The target is the plasmid stabilization system protein: MKYKAIVRHEAENDLKEAFSWYEDKRKGLGYDFLLQIDAGIRFIERNPKIHPEEYKRTRKHLIKRFPYKIIYLVEQEKIIVLAVIHSRRSSKIIKKRIEIS

The starting nanobody, numbered sequentially along its chain, is: QWQLVESGGGLVQAGGSLRLSCTASGFTISPFIMGWYRQTAGNEREWVAWIDSSGSTNYADSVKGRFTISRDNAKNTVYLQMNSLKPEDTAVYYCAALRFSGGGVLFRMYWGQGTPVTVSS

Predicted starting complex, target first:
């Protein structure tokens, strides 16, 4: 089974915002963040159903080193990355993102 | 098929220099942020340097002043000039490419296979 990740525009904006915030804190920290996000997305592609379904069939994956989670859906042979948000935030805040997919 | 191929690694004495190259095939690097990471045994990869599409550069503190990243879009190649090498610089060095799509469809870091660098005392 081969899954490919599609990062939604809103999730790409989440990545850009987090990247900029970390780079403002320390040069290179944003690039380390993106490394962990990429590794997380590749892990999800290999293990799409490892995490339980939660709010509106979304699943969450916590990344290493940073307090962020990847919120995604599994559809057929695709991984839909809906959000990349702080690990303490509720998945319910992405309700609108789910409805426009 | 999209590939990044690193070269220029090897064994060098402390205080010496090496120039790493990374050539892309299957895509053009001009719109990409290009960079170098390194990995020592038993550790996670760490960021070394990045150069964006406009030529702006950033470096990890541990290499600042000693390493220089550059790009030659006409040759589809990015370079890492490594001077004043220390034993602590011993690692496998990986080339990376990243582009934010602007349209929100694809995000993926593209990686080379790595080139080993050993700095002996």
């Amino acid at each position: 089974m081969k899954y490919k990740a599609i990062v939604r525009h809103e999730a790409e904006n989440d990545l850009k915002e987090a990247f900029s915030w970390y780079e403002d804190k320390r040069k290179g920290l944003g690039y380390d963040f993106l490394l962990q996000i990429d590794a997380g997305i590749r892990f999800i592609e290999r293990n799409p159903k490892i995490h339980p379904e939660e709010y509106k069939r979304t699943r969450k994956h916590l990344i290493k080193r940073f307090p962020y989670k990847i919120i995604y859906l599994v559809e057929q042979e695709k991984i839909i990355v809906l959000a990349v948000i702080h690990s303490r935030r509720s998945s319910k805040i992405i309700k609108k993102r789910i409805e426009i997919s | 098929q999209w590939q990044l191929v690193e070269s220029g690694g090897g064994l060098v004495q402390a205080g010496g220099s090496l120039r790493l190259s990374c050539t892309a095939s299957g895509f053009t690097i001009s719109p990409f942020i290009m960079g170098w990471y390194r990995q020592t045994a038993g550790n996670e990869r760490e960021w070394v340097a990045w150069i964006d599409s406009s030529g702006s550069t950033n470096y990890a503190d541990s290499v600042k002043g000693r390493f220089t990243i550059s790009r030659d879009n006409a040759k589809n190649t990015v370079y890492l000039q490594m001077n004043s090498l220390k034993p602590e610089d011993t690692a496998v060095y990986y080339c990376a490419a990243l582009r934010f799509s602007g349209g929100g469809v694809l995000f993926r870091m593209y990686w080379g296979q790595g080139t080993p660098v050993t700095v002996s005392s």

All structures and binding outcomes here are predictions from modeled interfaces, not measurements.

## Position 109

Nanobody M109 rests against target D38 and hydrogen-bonds to it through the backbone. What does M to R at position 109 do?

The mutation is computed to be unfavorable, so the starting design remains the incumbent. Arginine might seem to suit an aspartate, but no reliable pose emerges to explain the result.

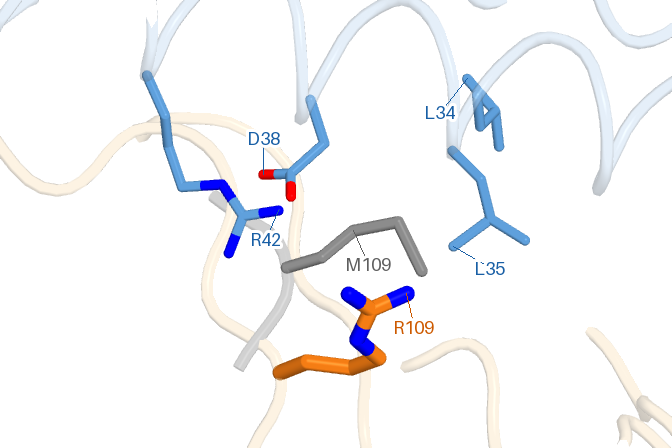
M to R at position 109, with the old side chain gray, the new one orange, and target L34, L35, D38 and R42 blue. These views use one predicted model apiece and draw its polar contacts as dashes; some don't hold up in repeat predictions, and the text doesn't count them.

## Positions 103, 105, 106 and 107

In CDR3, G103 and L106 graze the target, V105 pairs backbones with target V7, and F107 sits among target V7, L15, L34, I37, D38 and I41. What follows from G to S at position 103, V to P at 105, L to G at 106 and F to W at 107?

Computed to be favorable, this mutant becomes the incumbent. W107 fills the same largely hydrophobic patch and reaches target E12, while the other three make little or no contact. No single mutation can take the credit.

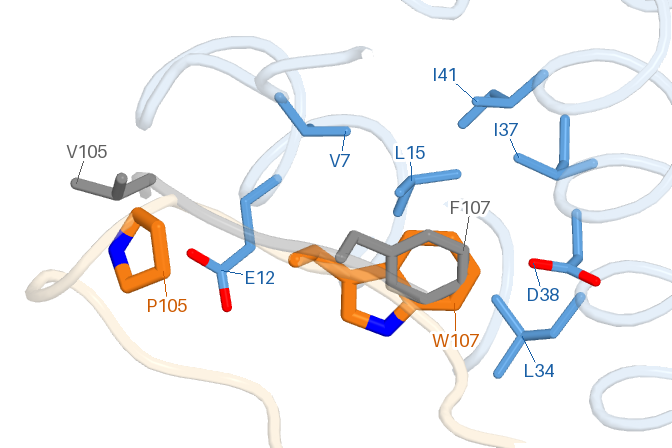
F to W at position 107 and V to P at 105, with target V7, E12, L15 and L34.

## Positions 50, 101 and 108

Nanobody W50 leans on target Y31, the S101 backbone bonds to target E12, and R108 forms a salt bridge with target E45. How do W to Y at position 50, S to I at 101 and R to F at 108 fare?

The combination is computed to be unfavorable and is dropped. Y50 adds a hydrogen bond to target E23, but losing the E12 bond and the salt bridge may outweigh it.

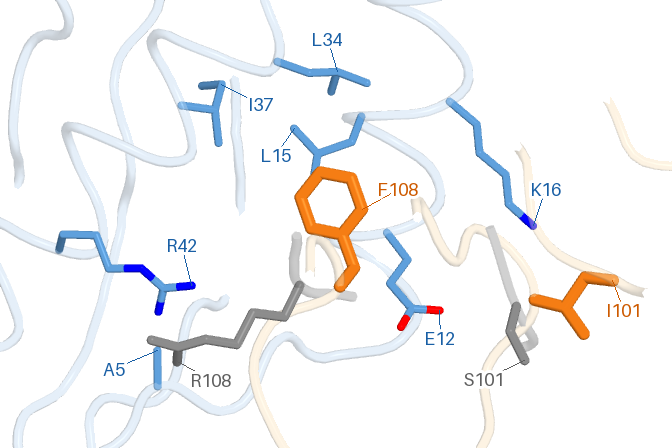
R to F at position 108 and S to I at 101, with target E12, K16 and R42.

## Position 104

Nanobody G104 has no lasting contact with the target. Does G to D at position 104 matter?

It is computed to be favorable and is kept. D104 lies against target H9 and bonds to its backbone, despite the like charge of target E10 nearby. Neighboring loop residues gain backbone bonds to target E12 and V7, suggesting a better-seated loop.

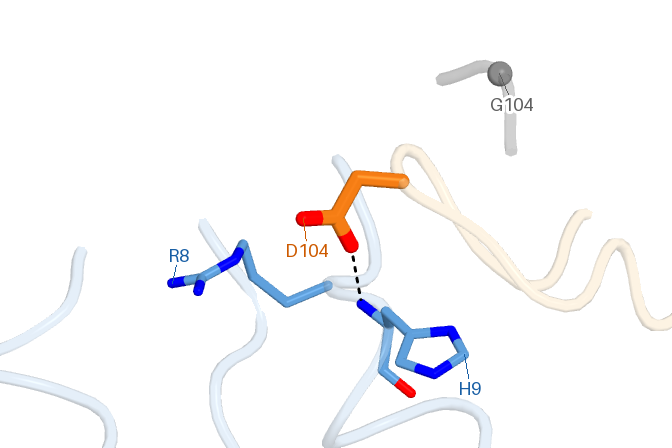
G to D at position 104 near target R8 and H9, with the old binder laid onto the new pose.

## Position 107

Nanobody W107 covers the patch around target L15, L34 and I37, with a backbone bond to target E12. What happens with the reversal, W to F at position 107?

This mutant takes over as incumbent, since the swap is computed to be favorable. F107 keeps those contacts and touches target V7, whose backbone now pairs with nanobody P105. The smaller ring probably fits this loop and patch better.

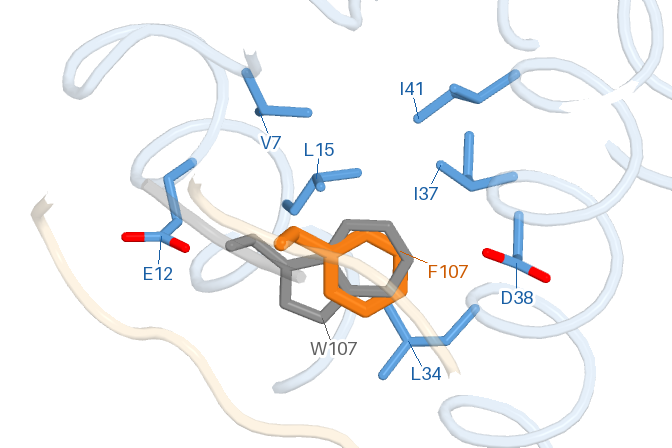
W to F at position 107, among target V7, L15, L34 and I37.

## Position 106

Nanobody G106 only brushes target V7 and E12. What comes of G to R at position 106?

The result is computed to be strongly unfavorable, and glycine stays. R106 makes little contact, and nanobody F107 loses its bond to target E12. The loop may need glycine's small size or backbone freedom.

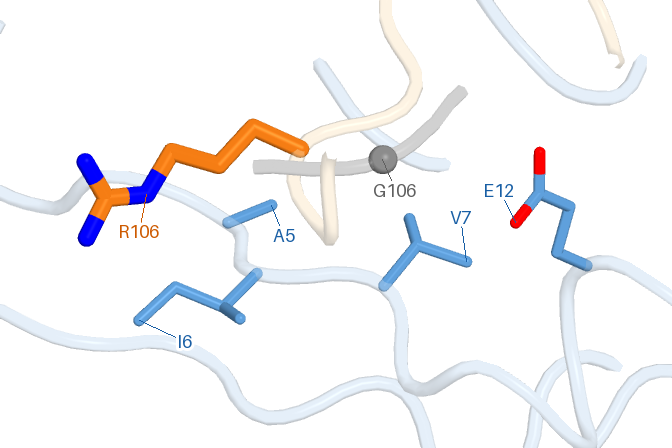
G to R at position 106, beside target A5, I6, V7 and E12.

## Position 105

Nanobody P105 shares a backbone hydrogen bond with target V7. How does P to L at position 105 compare?

Leucine is computed to be unfavorable and is set aside. It keeps that bond and reaches target K4, but nanobody F100 and S101 lose contacts with target E12. Proline's rigidity may help hold the loop in place.

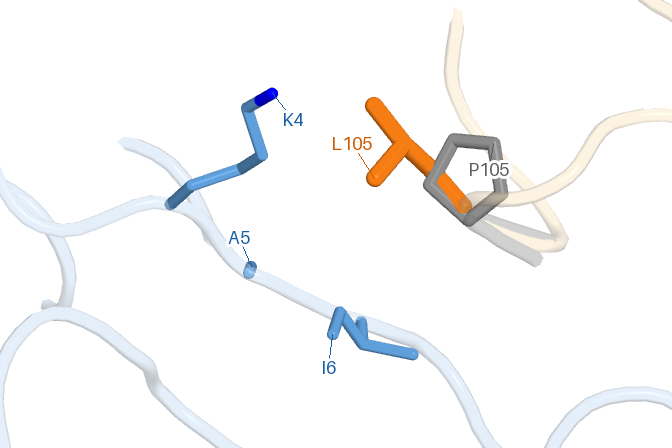
P to L at position 105, beside target K4, A5 and I6.

## Position 100

Nanobody F100 nestles against target E12, L15, K16 and L34. What is the effect of F to R at position 100?

It is computed to be strongly unfavorable, leaving the incumbent in place. No dependable pose is found. Although arginine could pair with E12, its charge probably suits the two leucines poorly.

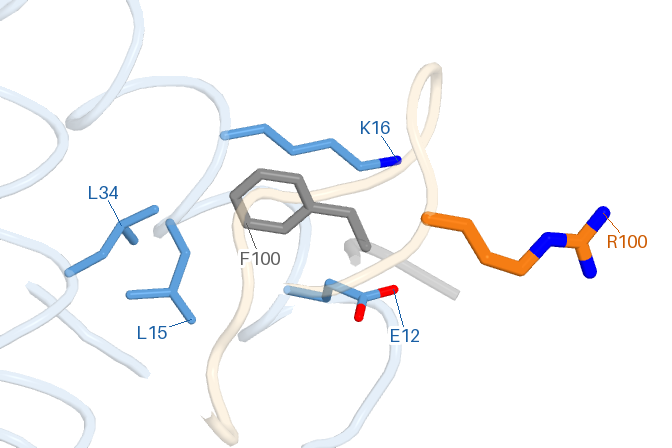
F to R at position 100, laid onto the earlier pose, with target E12, L15, K16 and L34.

## Positions 32, 33 and 58

Nanobody F32 has no stable contact, while I33 touches target Y31 and N58 touches target K27. What about F to N at position 32, I to D at 33 and N to S at 58?

Together they are computed to be favorable, and all three carry forward. D33 hydrogen-bonds to target Y31, N32 stays unengaged, and S58 makes only glancing contact. The new bond may help, but its effect is not isolated.

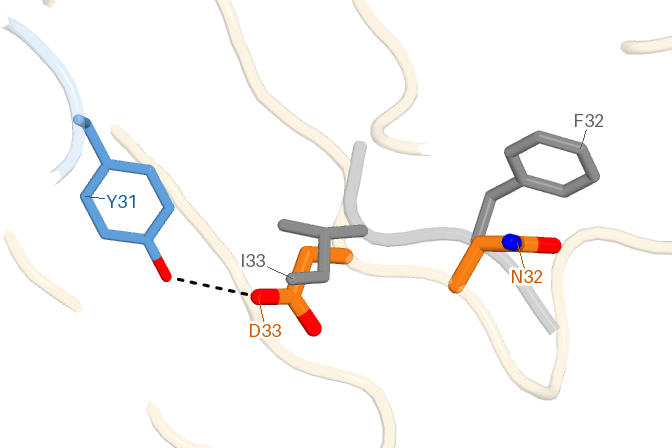
I to D at position 33 and F to N at 32, with target Y31.

## Position 107

Nanobody F107 contacts target V7, L15, L34, I37 and D38. How does this patch receive F to L at position 107?

The mutant is computed to be strongly unfavorable and is discarded. Its pose is uncertain, but hydrophobicity alone seems insufficient without the broad face of a ring.

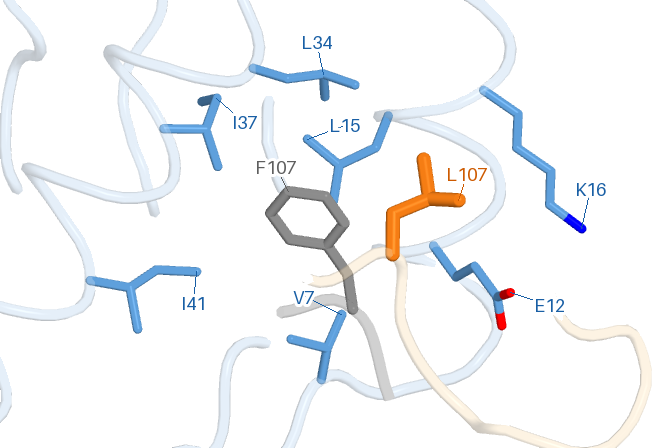
F to L at position 107, with target V7, L15, L34 and I37.

## Positions 50, 99, 108 and 109

Nanobody W50 meets target Y31, R99 skims target E12, R108 lies against target R42, and M109 touches target L35 and D38. Where do W to L at position 50, R to Y at 99, R to D at 108 and M to K at 109 lead?

The incumbent stands, as the set is computed to be strongly unfavorable. The new charges look complementary to target R42 and D38, yet no reliable pose results, and no one mutation can be blamed.

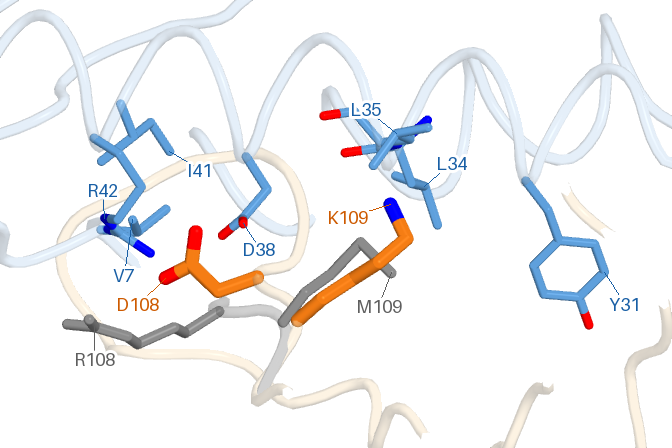
M to K at position 109 and R to D at 108, laid onto the earlier pose, with target L35, D38 and R42.

## Position 58

Nanobody S58 scarcely reaches target K27 and Y31. What does S to L at position 58 bring?

Leucine is computed to be favorable and joins the incumbent. It presses against both residues, probably matching the lysine's hydrocarbon stem and the tyrosine's ring. Elsewhere, nanobody D104 gains a salt bridge with target K4.

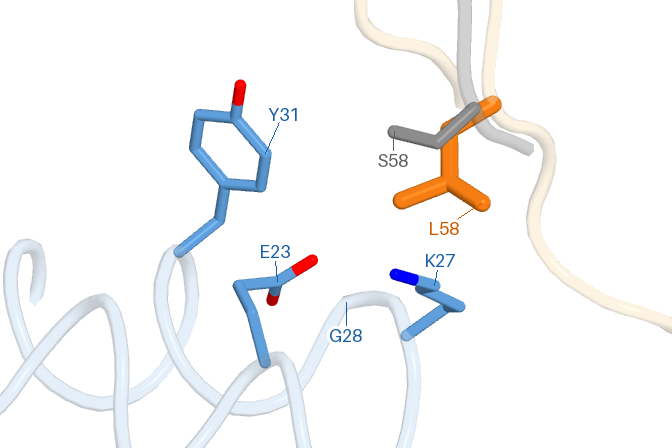
S to L at position 58, beside target E23, K27, G28 and Y31.

## Position 105

Nanobody P105 still pairs backbones with target V7. How does P to S at position 105 turn out?

The mutation is computed to be unfavorable, so proline remains. Serine keeps the V7 bond but, as with leucine, nanobody F100 and S101 lose contacts with target E12. This again suggests that proline shapes the loop.

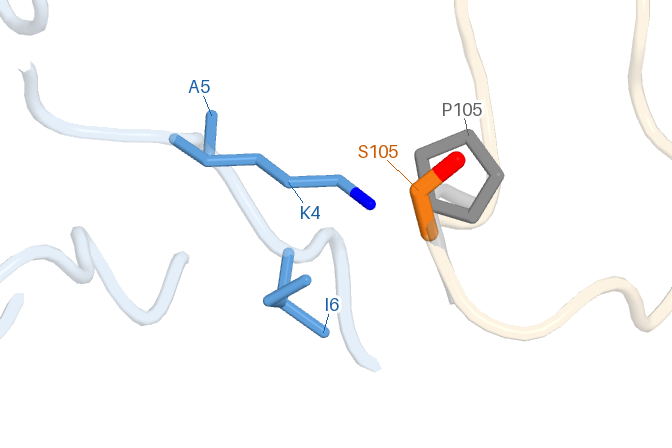
P to S at position 105, beside target K4, A5 and I6.

## Position 107

The ring of nanobody F107 touches acidic target D38 as well as the hydrophobic patch. What results from F to K at position 107?

Computed to be strongly unfavorable, lysine is rejected. There is no trustworthy pose, but burying a charge among nonpolar side chains likely costs more than D38 could repay.

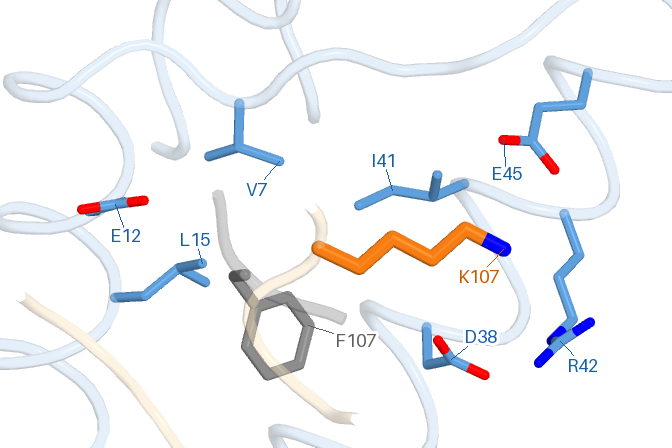
F to K at position 107, with target V7, L15, D38 and I41.

## Positions 58, 104, 105 and 106

Nanobody L58 contacts target K27 and Y31, D104 engages target K4 and I6, and P105 bonds to target V7, which G106 grazes. What happens with L to N at position 58, D to G at 104, P to V at 105 and G to L at 106?

These returns to starting residues are computed to be strongly unfavorable and are not kept. N58 touches only target K27, while the K4 salt bridge, the V7 bond and backbone bonds to target E12 disappear. The losses plausibly add up.

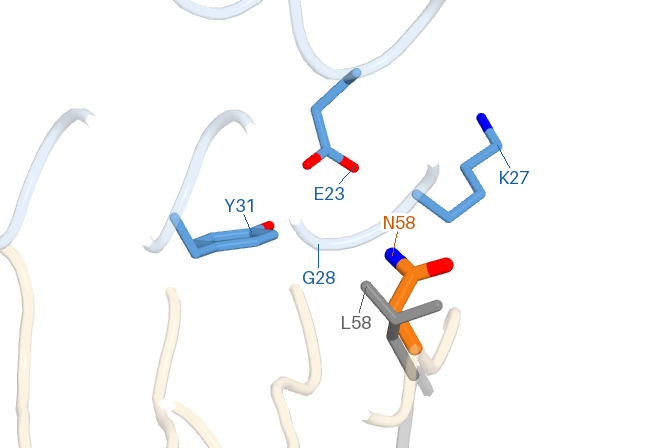
L to N at position 58, beside target E23, K27, G28 and Y31.

## Position 101

Nanobody S101 bonds to target E12 through its backbone. Does S to R at position 101 make a difference?

Serine stays, because arginine is computed to be unfavorable. R101 settles on target F19, and nanobody positions 101 and 102 lose their E12 bonds. Bulk may displace the loop, consistent with the earlier isoleucine mutant.

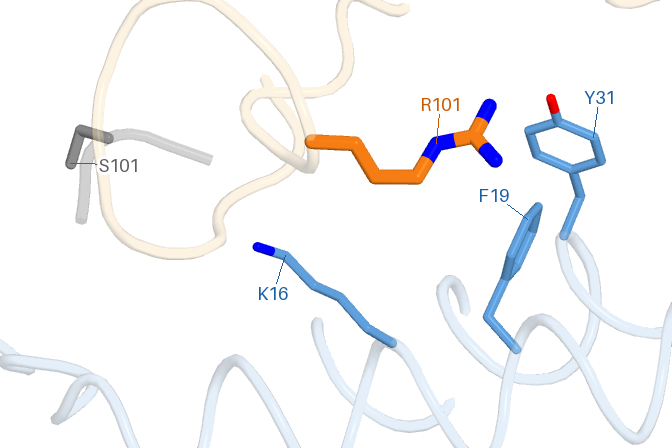
S to R at position 101 near target K16, F19 and Y31, with the old binder laid onto the new pose.

## Positions 54, 99 and 104

Nanobody S54 and R99 lack persistent contacts, while D104 meets target K4 and I6. How do S to G at position 54, R to P at 99 and D to G at 104 play out?

The trio is computed to be strongly unfavorable and is dropped. Without a credible pose the cause is unclear, though removing the salt bridge or kinking CDR3 could contribute.

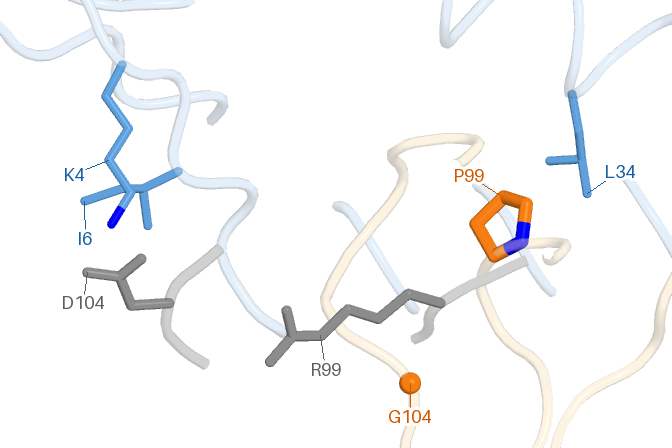
D to G at position 104 and R to P at 99, laid onto the earlier pose, with target K4, I6 and L34.

## Position 100

Nanobody F100 still rests on target E12, L15, K16 and L34. What does F to K at position 100 do?

It is computed to be strongly unfavorable, and the incumbent holds. K100 merely brushes target F19, and neighboring backbone bonds to target E12 vanish. As with arginine, a charged chain seems a poor substitute for the ring.

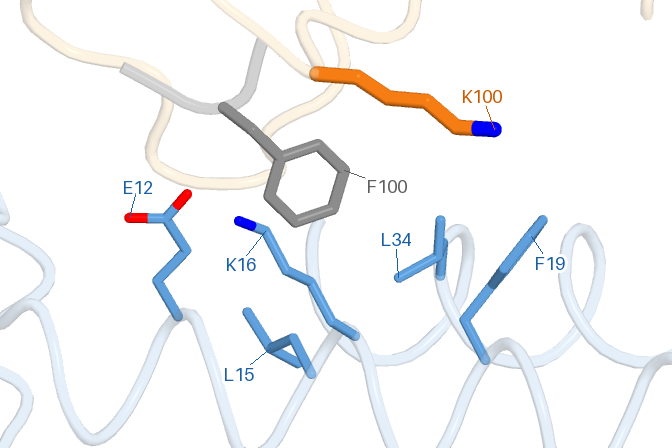
F to K at position 100, with target E12, L15, K16, F19 and L34.

## What the target wants

The best design, from S to L at position 58, is computed to be far more favorable than the start: QWQLVESGGGLVQAGGSLRLSCTASGFTISPNDMGWYRQTAGNEREWVAWIDSSGSTLYADSVKGRFTISRDNAKNTVYLQMNSLKPEDTAVYYCAALRFSGSDPGFRMYWGQGTPVTVSS

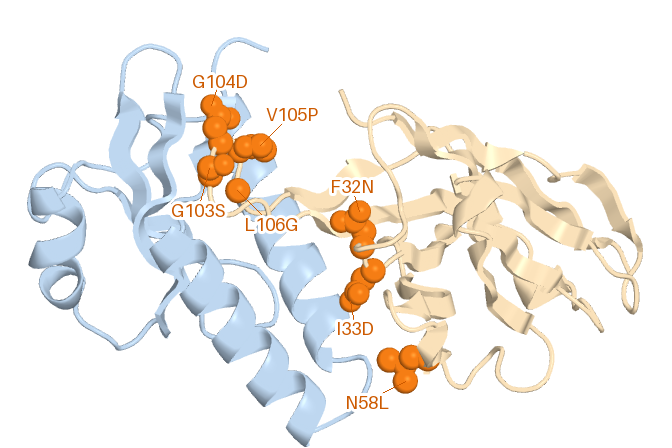
The final complex, with the target pale blue, the binder pale orange, and side chains that differ from the start as orange spheres.

The predictions favor phenylalanines at nanobody positions 100 and 107, against the hydrophobic surface around target L15 and L34. Between them, they prefer small S101, acidic D104 near target K4, rigid P105 and G106, in a loop whose backbone bonds to target E12 and V7.

Around target Y31, the favored design offers a hydrogen bond from D33 and nonpolar packing from W50, L58 and L98. It retains M109 against target L35 and D38, and R108 paired with target E45.

The predictions argue against positive charge at nanobody positions 100, 107 and 109, leucine at 107, bulk at 101 or 106, and replacing P105.